# Side-chain changes in a minibinder for an Actinomycetes transcriptional regulator

A phenylalanine on a helix marks this site on the target, a transcriptional regulator from Actinomycetes. It shares the surface with several arginines and a proline-rich loop.

Target sequence: MTKRRYTCGLDAAIAVMGGKWKGLILFSLGDGPLRFGELGRTVSGISERILILQLREMEASGLVHREVHPQVPPKVEYSLTAFGRSLNDALAPLGEWGEEHLERIEAIP

Starting minibinder, 88 residues: GEEEKRKVKAVALEVLEEFREELSRGMTKKEADELEEKLFERFFKEAKKRGLSIDLETFGDIALGFEIILFVLVSKKEEEEAEEEENQ

Predicted structure:
Amino acid sequence: MTKRRYTCGLDAAIAVMGGKWKGLILFSLGDGPLRFGELGRTVSGISERILILQLREMEASGLVHREVHPQVPPKVEYSLTAFGRSLNDALAPLGEWGEEHLERIEAIP
Amino acid sequence: GEEEKRKVKAVALEVLEEFREELSRGMTKKEADELEEKLFERFFKEAKKRGLSIDLETFGDIALGFEIILFVLVSKKEEEEAEEEENQ
């Protein structure tokens, strides 16, 4: 029998997500492309060092696309791929659940 | 190829060194935007002078590198101003 790398689909999805940062970046990109600095300002609390690493991993994982606009000065924007958008869409109910229960969650010690 | 990419990236580093004093302190967003324009002006001028070809991927790496550096310096200025306000 071939050994499965992931126990189930949830296991695989969580592995793609890693920590909280990728989900927040996906959410931030939901309304269109953003530059690095815009992401850094939108994703509250992320350091530039962590943002660099996350974006590199997400590009390598096929979740985001880096578009270079060769104008002067050039503009580098990040956007969701079809794969990234599908994951972001799958995360939307989770975000809704979080908002619905926010007071209860904030009360957790 | 790889040699050309290396030479293009070297030019970008030389341009950053040319502006070392400006890049040694925090700056406002307006100052960062103005400096970004100067960095690219110098970069393109020098690359053209050396007859270098710049592929899109390398161009994007350089553009992102400049943006990250300037973002850090703008953030540094904002942090310094917040600390001064807190201490007054």
């Amino acid at each position: 029998m071939t050994k499965r790398r992931y126990t189930c689909g949830l296991d695989a999805a969580i592995a793609v997500m890693g920590g909280k940062w990728k989900g927040l970046i996906l959410f931030s990109l939901g309304d269109g492309p953003l530059r690095f600095g815009e992401l850094g300002r939108t994703v509250s609390g992320i350091s530039e060092r962590i943002l660099i690493l996350q974006l590199r991993e997400m590009e390598a994982s096929g979740l985001v696309h880096r578009e270079v606009h060769p104008q002067v000065p050039p503009k580098v924007e990040y956007s969701l791929t079809a794969f990234g958008r599908s994951l972001n869409d799958a995360l939307a109910p989770l975000g809704e659940w979080g908002e619905e229960h926010l007071e209860r969650i904030e009360a957790i010690p | 190829g790889e040699e050309e990419k290396r030479k293009v990236k070297a030019v970008a580093l030389e341009v950053l060194e040319e502006f070392r004093e400006e890049l040694s302190r925090g700056m406002t967003k307006k100052e960062a935007d103005e400096l970004e324009e100067k960095l690219f002006e110098r970069f393109f001028k020098e690359a053209k002078k050396r007859g270098l070809s710049i592929d899109l991927e390398t161009f994007g790496d350089i553009a992102l590198g400049f943006e990250i550096i300037l973002f850090v310096l703008v953030s540094k200025k904002e942090e310094e101003e917040a600390e001064e306000e807190e201490n007054q």

That phenylalanine is target F36. The binder's helix 3 lies across it and also meets target P70 and P74, while helix 2 reaches target R35, P73 and P74. Every structure and binding effect described here is computed, not measured. Each step is compared with the reference, the best design up to that point.

## Step 1: K29R

What happens when arginine replaces lysine on helix 2?

Prediction: K29R is expected to enhance affinity and joins the reference. The lysine has no steady partner, whereas the arginine lies against target R41, and binder F44 gains contact with target P74. The added packing may outweigh the repulsion between the two positive charges.

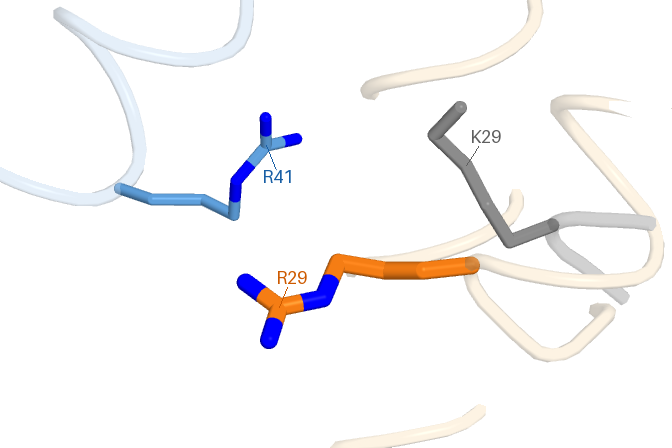
K29R beside target R41, with the old side chain in gray, the new one in orange and target residues in blue. The close-ups each come from a single predicted structure, whose polar contacts are dashed; the description keeps to bonds found in a majority of the models.

## Step 2: L56F

How does an aromatic ring compare with this helix 3 leucine?

Prediction: With L56F, the modelled interaction gets weaker. The leucine rests against target V68 and P70. The variant cannot be placed reliably, so a poor fit for the rigid ring is only an inference.

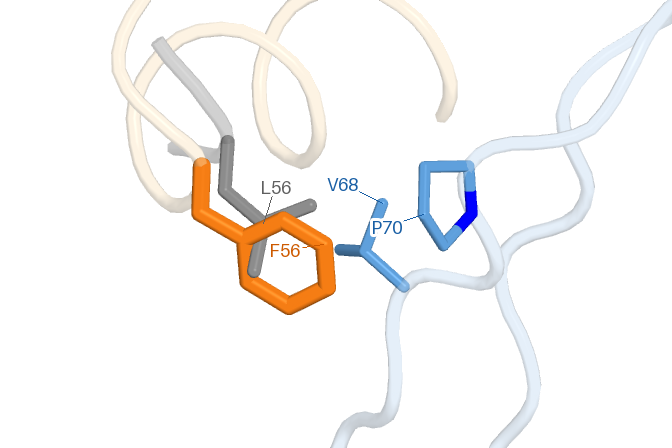
L56F with target V68 and P70.

## Step 3: R29K and L56E

What if position 29 returns to lysine while position 56 becomes glutamate?

Prediction: R29K with L56E greatly reduces predicted binding. No dependable complex emerges. The pair undoes the earlier gain and puts a charge where leucine meets nonpolar target V68 and P70, so both changes may contribute.

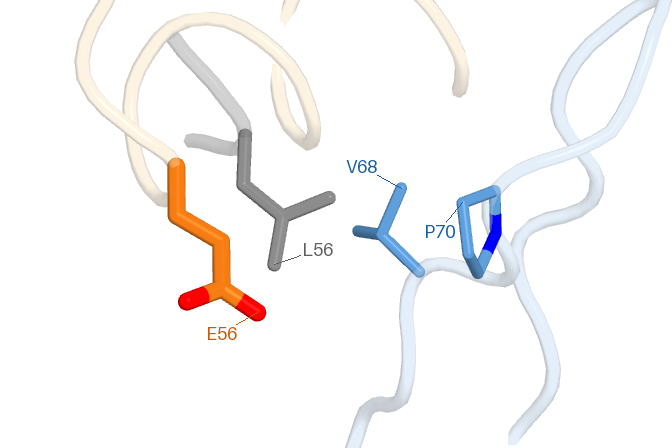
L56E with target V68 and P70.

## Step 4: E67N

What does a shorter, neutral side chain do at position 67?

Prediction: E67N is expected to reduce affinity. This helix 3 glutamate forms a salt bridge with target R35 and hydrogen bonds with the backbone of target F36 and G37. Asparagine lacks the charge and probably the reach, though its own contacts are uncertain.

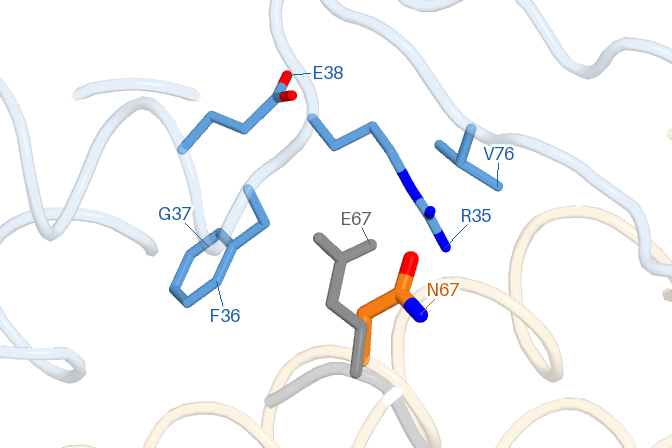
E67N with target R35, F36, G37, E38 and V76.

## Step 5: L56A

What follows from trimming position 56 to a methyl group?

Prediction: L56A makes the modelled interaction much weaker. The binder's placement is unclear, but alanine is probably too short to cover target V68 and P70 as leucine does.

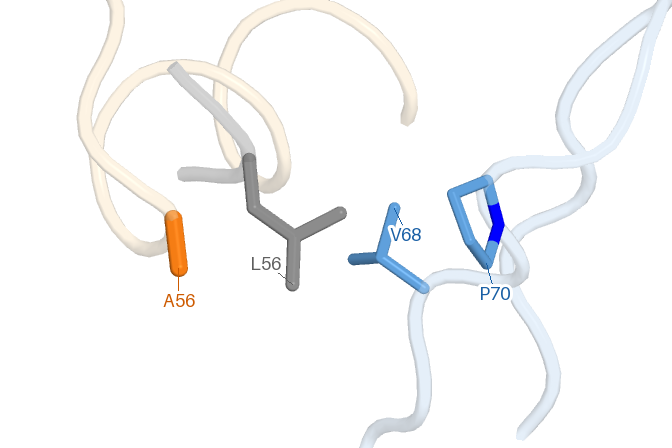
L56A with target V68 and P70.

## Step 6: E36R

What is the effect of reversing this charge on helix 2?

Prediction: E36R leaves predicted binding about the same, and the reference keeps glutamate. The salt bridge with target R35 gives way to neighbouring like charges, and binder E67 loses its hydrogen bond to target F36. A new hydrogen bond from the arginine to the backbone of target P74 may compensate.

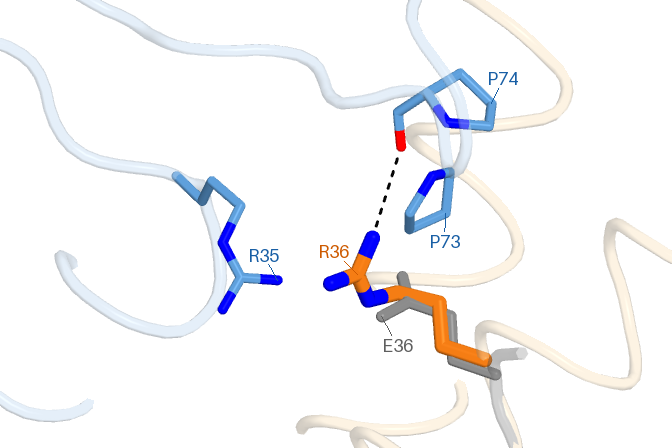
E36R with target R35, P73 and P74.

## Step 7: V72L

How does a longer aliphatic side chain fare here on helix 3?

Prediction: V72L reduces predicted binding. The binder's valine sits against target E48. Leucine may crowd that spot, but there is no trustworthy structure to confirm it.

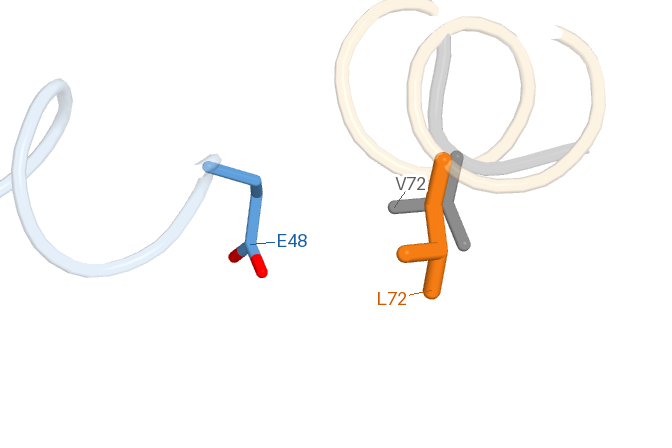
V72L with target E48.

## Step 8: I68F

What if helix 3 presents a ring to target F36 from position 68?

Prediction: The modelled interaction gets weaker with I68F. Isoleucine touches both target F36 and I52, and its branched shape may suit them better than a flat ring. How this variant docks is unresolved.

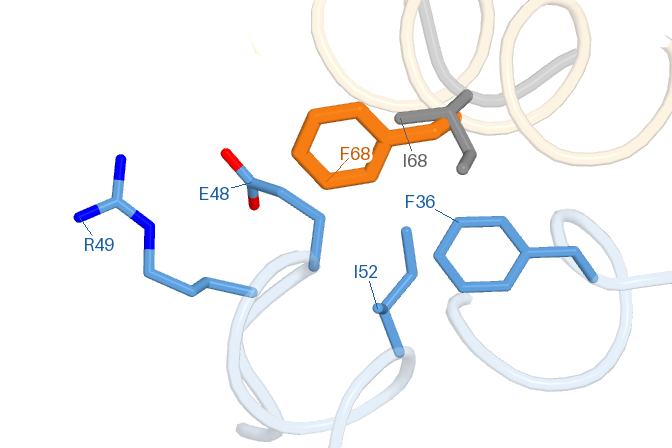
I68F with target F36, E48, R49 and I52.

## Step 9: L56G

What happens with no side chain at position 56?

Prediction: L56G is expected to reduce affinity sharply. The model settles on no clear arrangement. Glycine has nothing to lay against target V68 and P70, and its flexibility may also loosen helix 3.

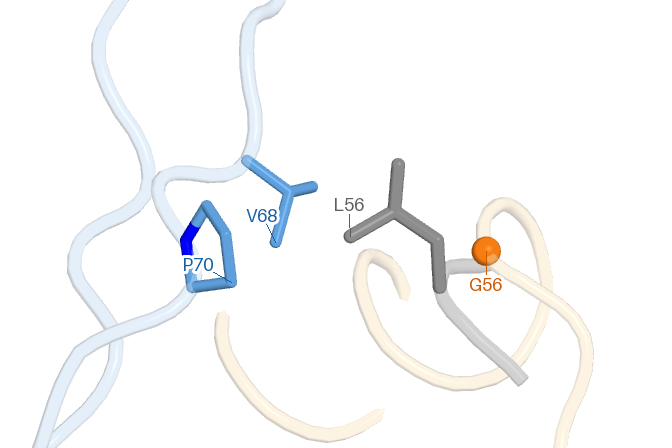
L56G with target V68 and P70.

## Step 10: E36I and G60S

How do isoleucine on helix 2 and serine on helix 3 act together?

Prediction: Predicted binding is greatly reduced by E36I with G60S. The variant has no reliable placement. Isoleucine cannot keep the salt bridge to target R35, and serine adds bulk where the glycine backbone hydrogen-bonds to target R66. The tolerance of E36R casts suspicion on G60S, but neither change is tested alone.

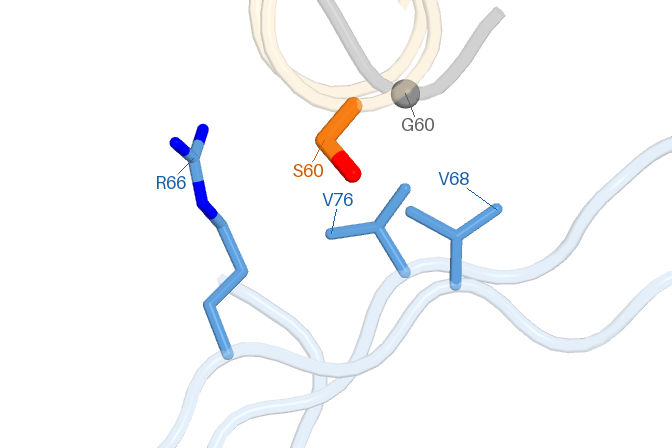
G60S with target R66, V68 and V76.

## Step 11: F59L

What comes of exchanging this helix 3 ring for leucine?

Prediction: F59L greatly improves predicted binding and joins R29 in the reference. Both side chains contact target P70 and P74, and binder E67 loses its hydrogen bond to target F36, so the contacts do not explain the gain. Leucine may simply fit the prolines more comfortably.

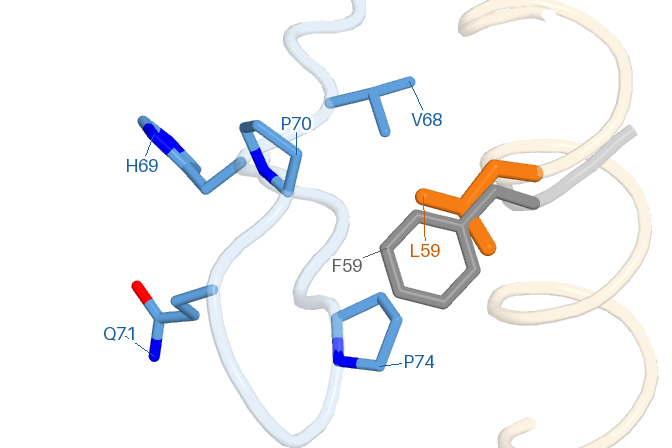
F59L with target V68, H69, P70, Q71 and P74.

## Step 12: F71N

How does a small amide compare with the ring at position 71?

Prediction: F71N weakens the modelled interaction. From helix 3, phenylalanine covers target F36, G37, G40 and E48, while asparagine only grazes G37. Despite new contacts elsewhere, binder L56, E67 and V72 also lose some packing. The flat surface over the target glycines seems to need a broad side chain.

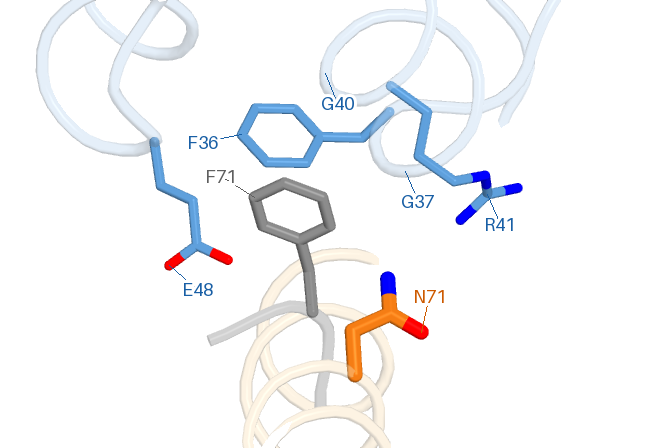
F71N with target F36, G37, G40, R41 and E48.

## Step 13: F40H and F71Y

What if two binder phenylalanines become more polar rings?

Prediction: Together, F40H and F71Y are expected to enhance affinity, and both enter the reference. On helix 2, histidine retains the contacts with target P73 and P74. Tyrosine keeps the old ring's partners and adds a hydrogen bond to the backbone of target G40, while binder E67 regains its bond to target F36. These bonds could explain the gain, but neither change can be credited separately.

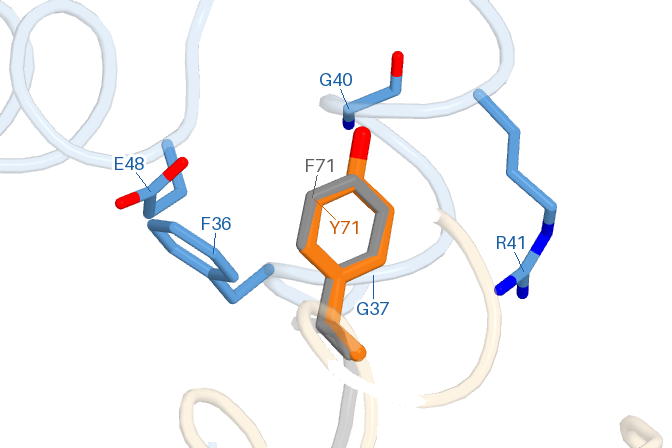
F71Y with target F36, G37, G40, R41 and E48.

## Step 14: E37Y

What does tyrosine do at this edge position on helix 2?

Prediction: With E37Y, predicted binding is essentially unchanged, and the reference stands. Glutamate only brushes target P73, whereas tyrosine lies against it. That extra contact apparently adds little.

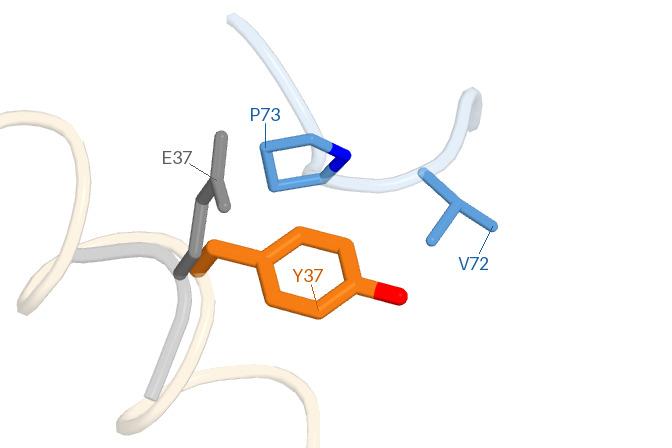
E37Y with target V72 and P73.

## Step 15: E36D

What happens when the acid at position 36 is shortened?

Prediction: E36D has little effect on expected affinity and is not kept. Aspartate loses the salt bridge to target R35 and hardly reaches target P73, which binder E37 now contacts. As with E36R, the bridge appears dispensable.

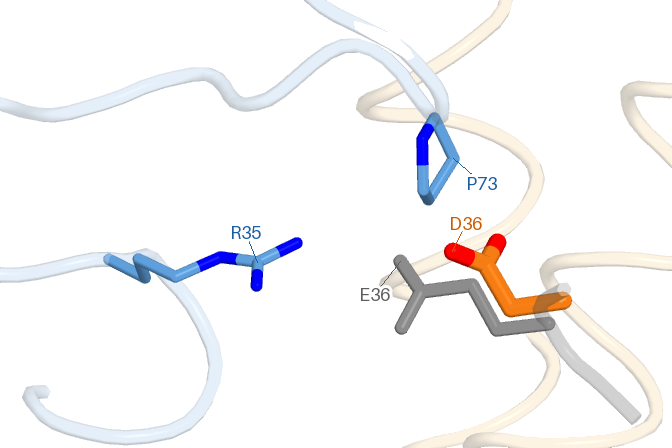
E36D with target R35 and P73.

## Step 16: F44Y

How does a hydroxyl on this helix 2 ring affect things?

Prediction: The modelled interaction stays about as strong with F44Y, so phenylalanine remains. Either ring rests on target P74, and the hydroxyl finds no new target partner.

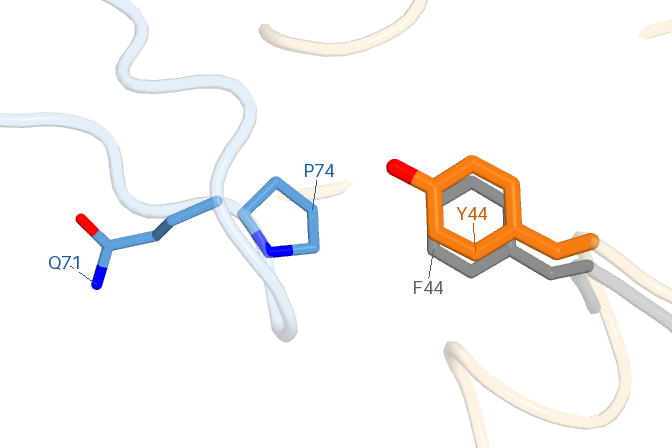
F44Y with target Q71 and P74.

## Step 17: I68F

How does phenylalanine at position 68 fare alongside binder L59, H40 and Y71?

Prediction: Here I68F is expected to reduce affinity greatly, and isoleucine stays. The ring still meets target F36 but trades nonpolar target I52 for charged E48. Binder L64 picks up I52, while binder E67 loses its hydrogen bond to the target F36 backbone. Both tests of I68F suggest that the ring is too bulky for this spot.

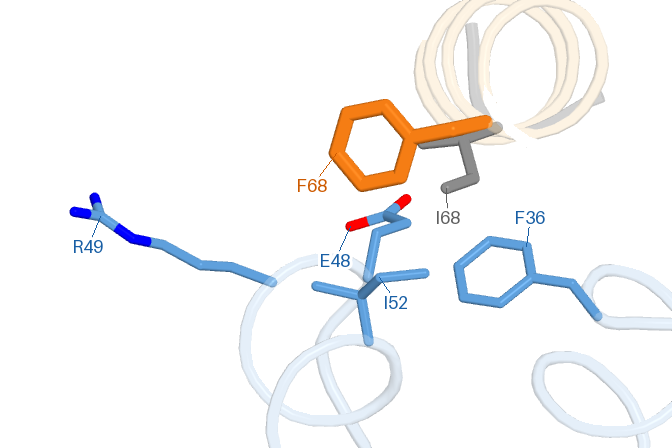
I68F with target F36, E48, R49 and I52.

## The final design: K29R, F40H, F59L and F71Y

The best of the series is the design from step 13, whose predicted binding is greatly improved over the start and whose interface is modelled with confidence.

Final sequence: GEEEKRKVKAVALEVLEEFREELSRGMTRKEADELEEKLHERFFKEAKKRGLSIDLETLGDIALGFEIILYVLVSKKEEEEAEEEENQ

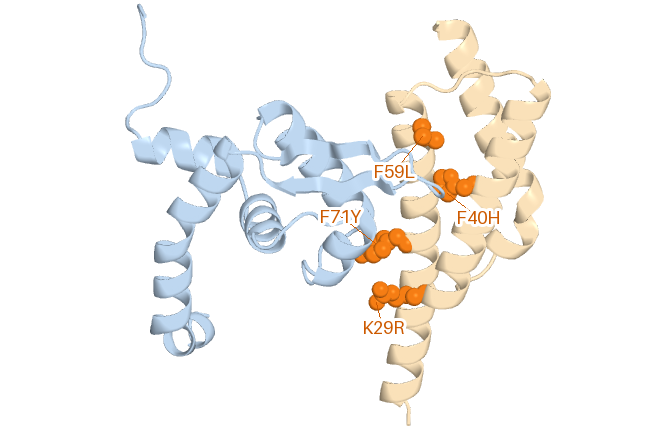
The whole final complex, with the target in pale blue, the binder in pale orange and side chains that differ from the start as orange spheres.

## What does this target want from a binder?

The predictions favor an interface carried by helix 3, with aliphatic side chains of the right size: leucines at 56 and 59 against the target's proline-rich loop, isoleucine at 68 against target F36 and I52, and valine at 72. They favor glutamate at 67 for target R35 and the adjoining backbone, and a broad ring at 71, best as tyrosine paired with histidine at 40. On helix 2, arginine is preferred at 29, while positions 36, 37 and 44 tolerate the single changes tried.

The predictions argue against shrinking binder L56, placing phenylalanine at 56, 59 or 68, lengthening 72 to leucine, or using asparagine at 67 or 71. A charge at 56 and a side chain at 60 also look risky, although that evidence comes only from paired changes.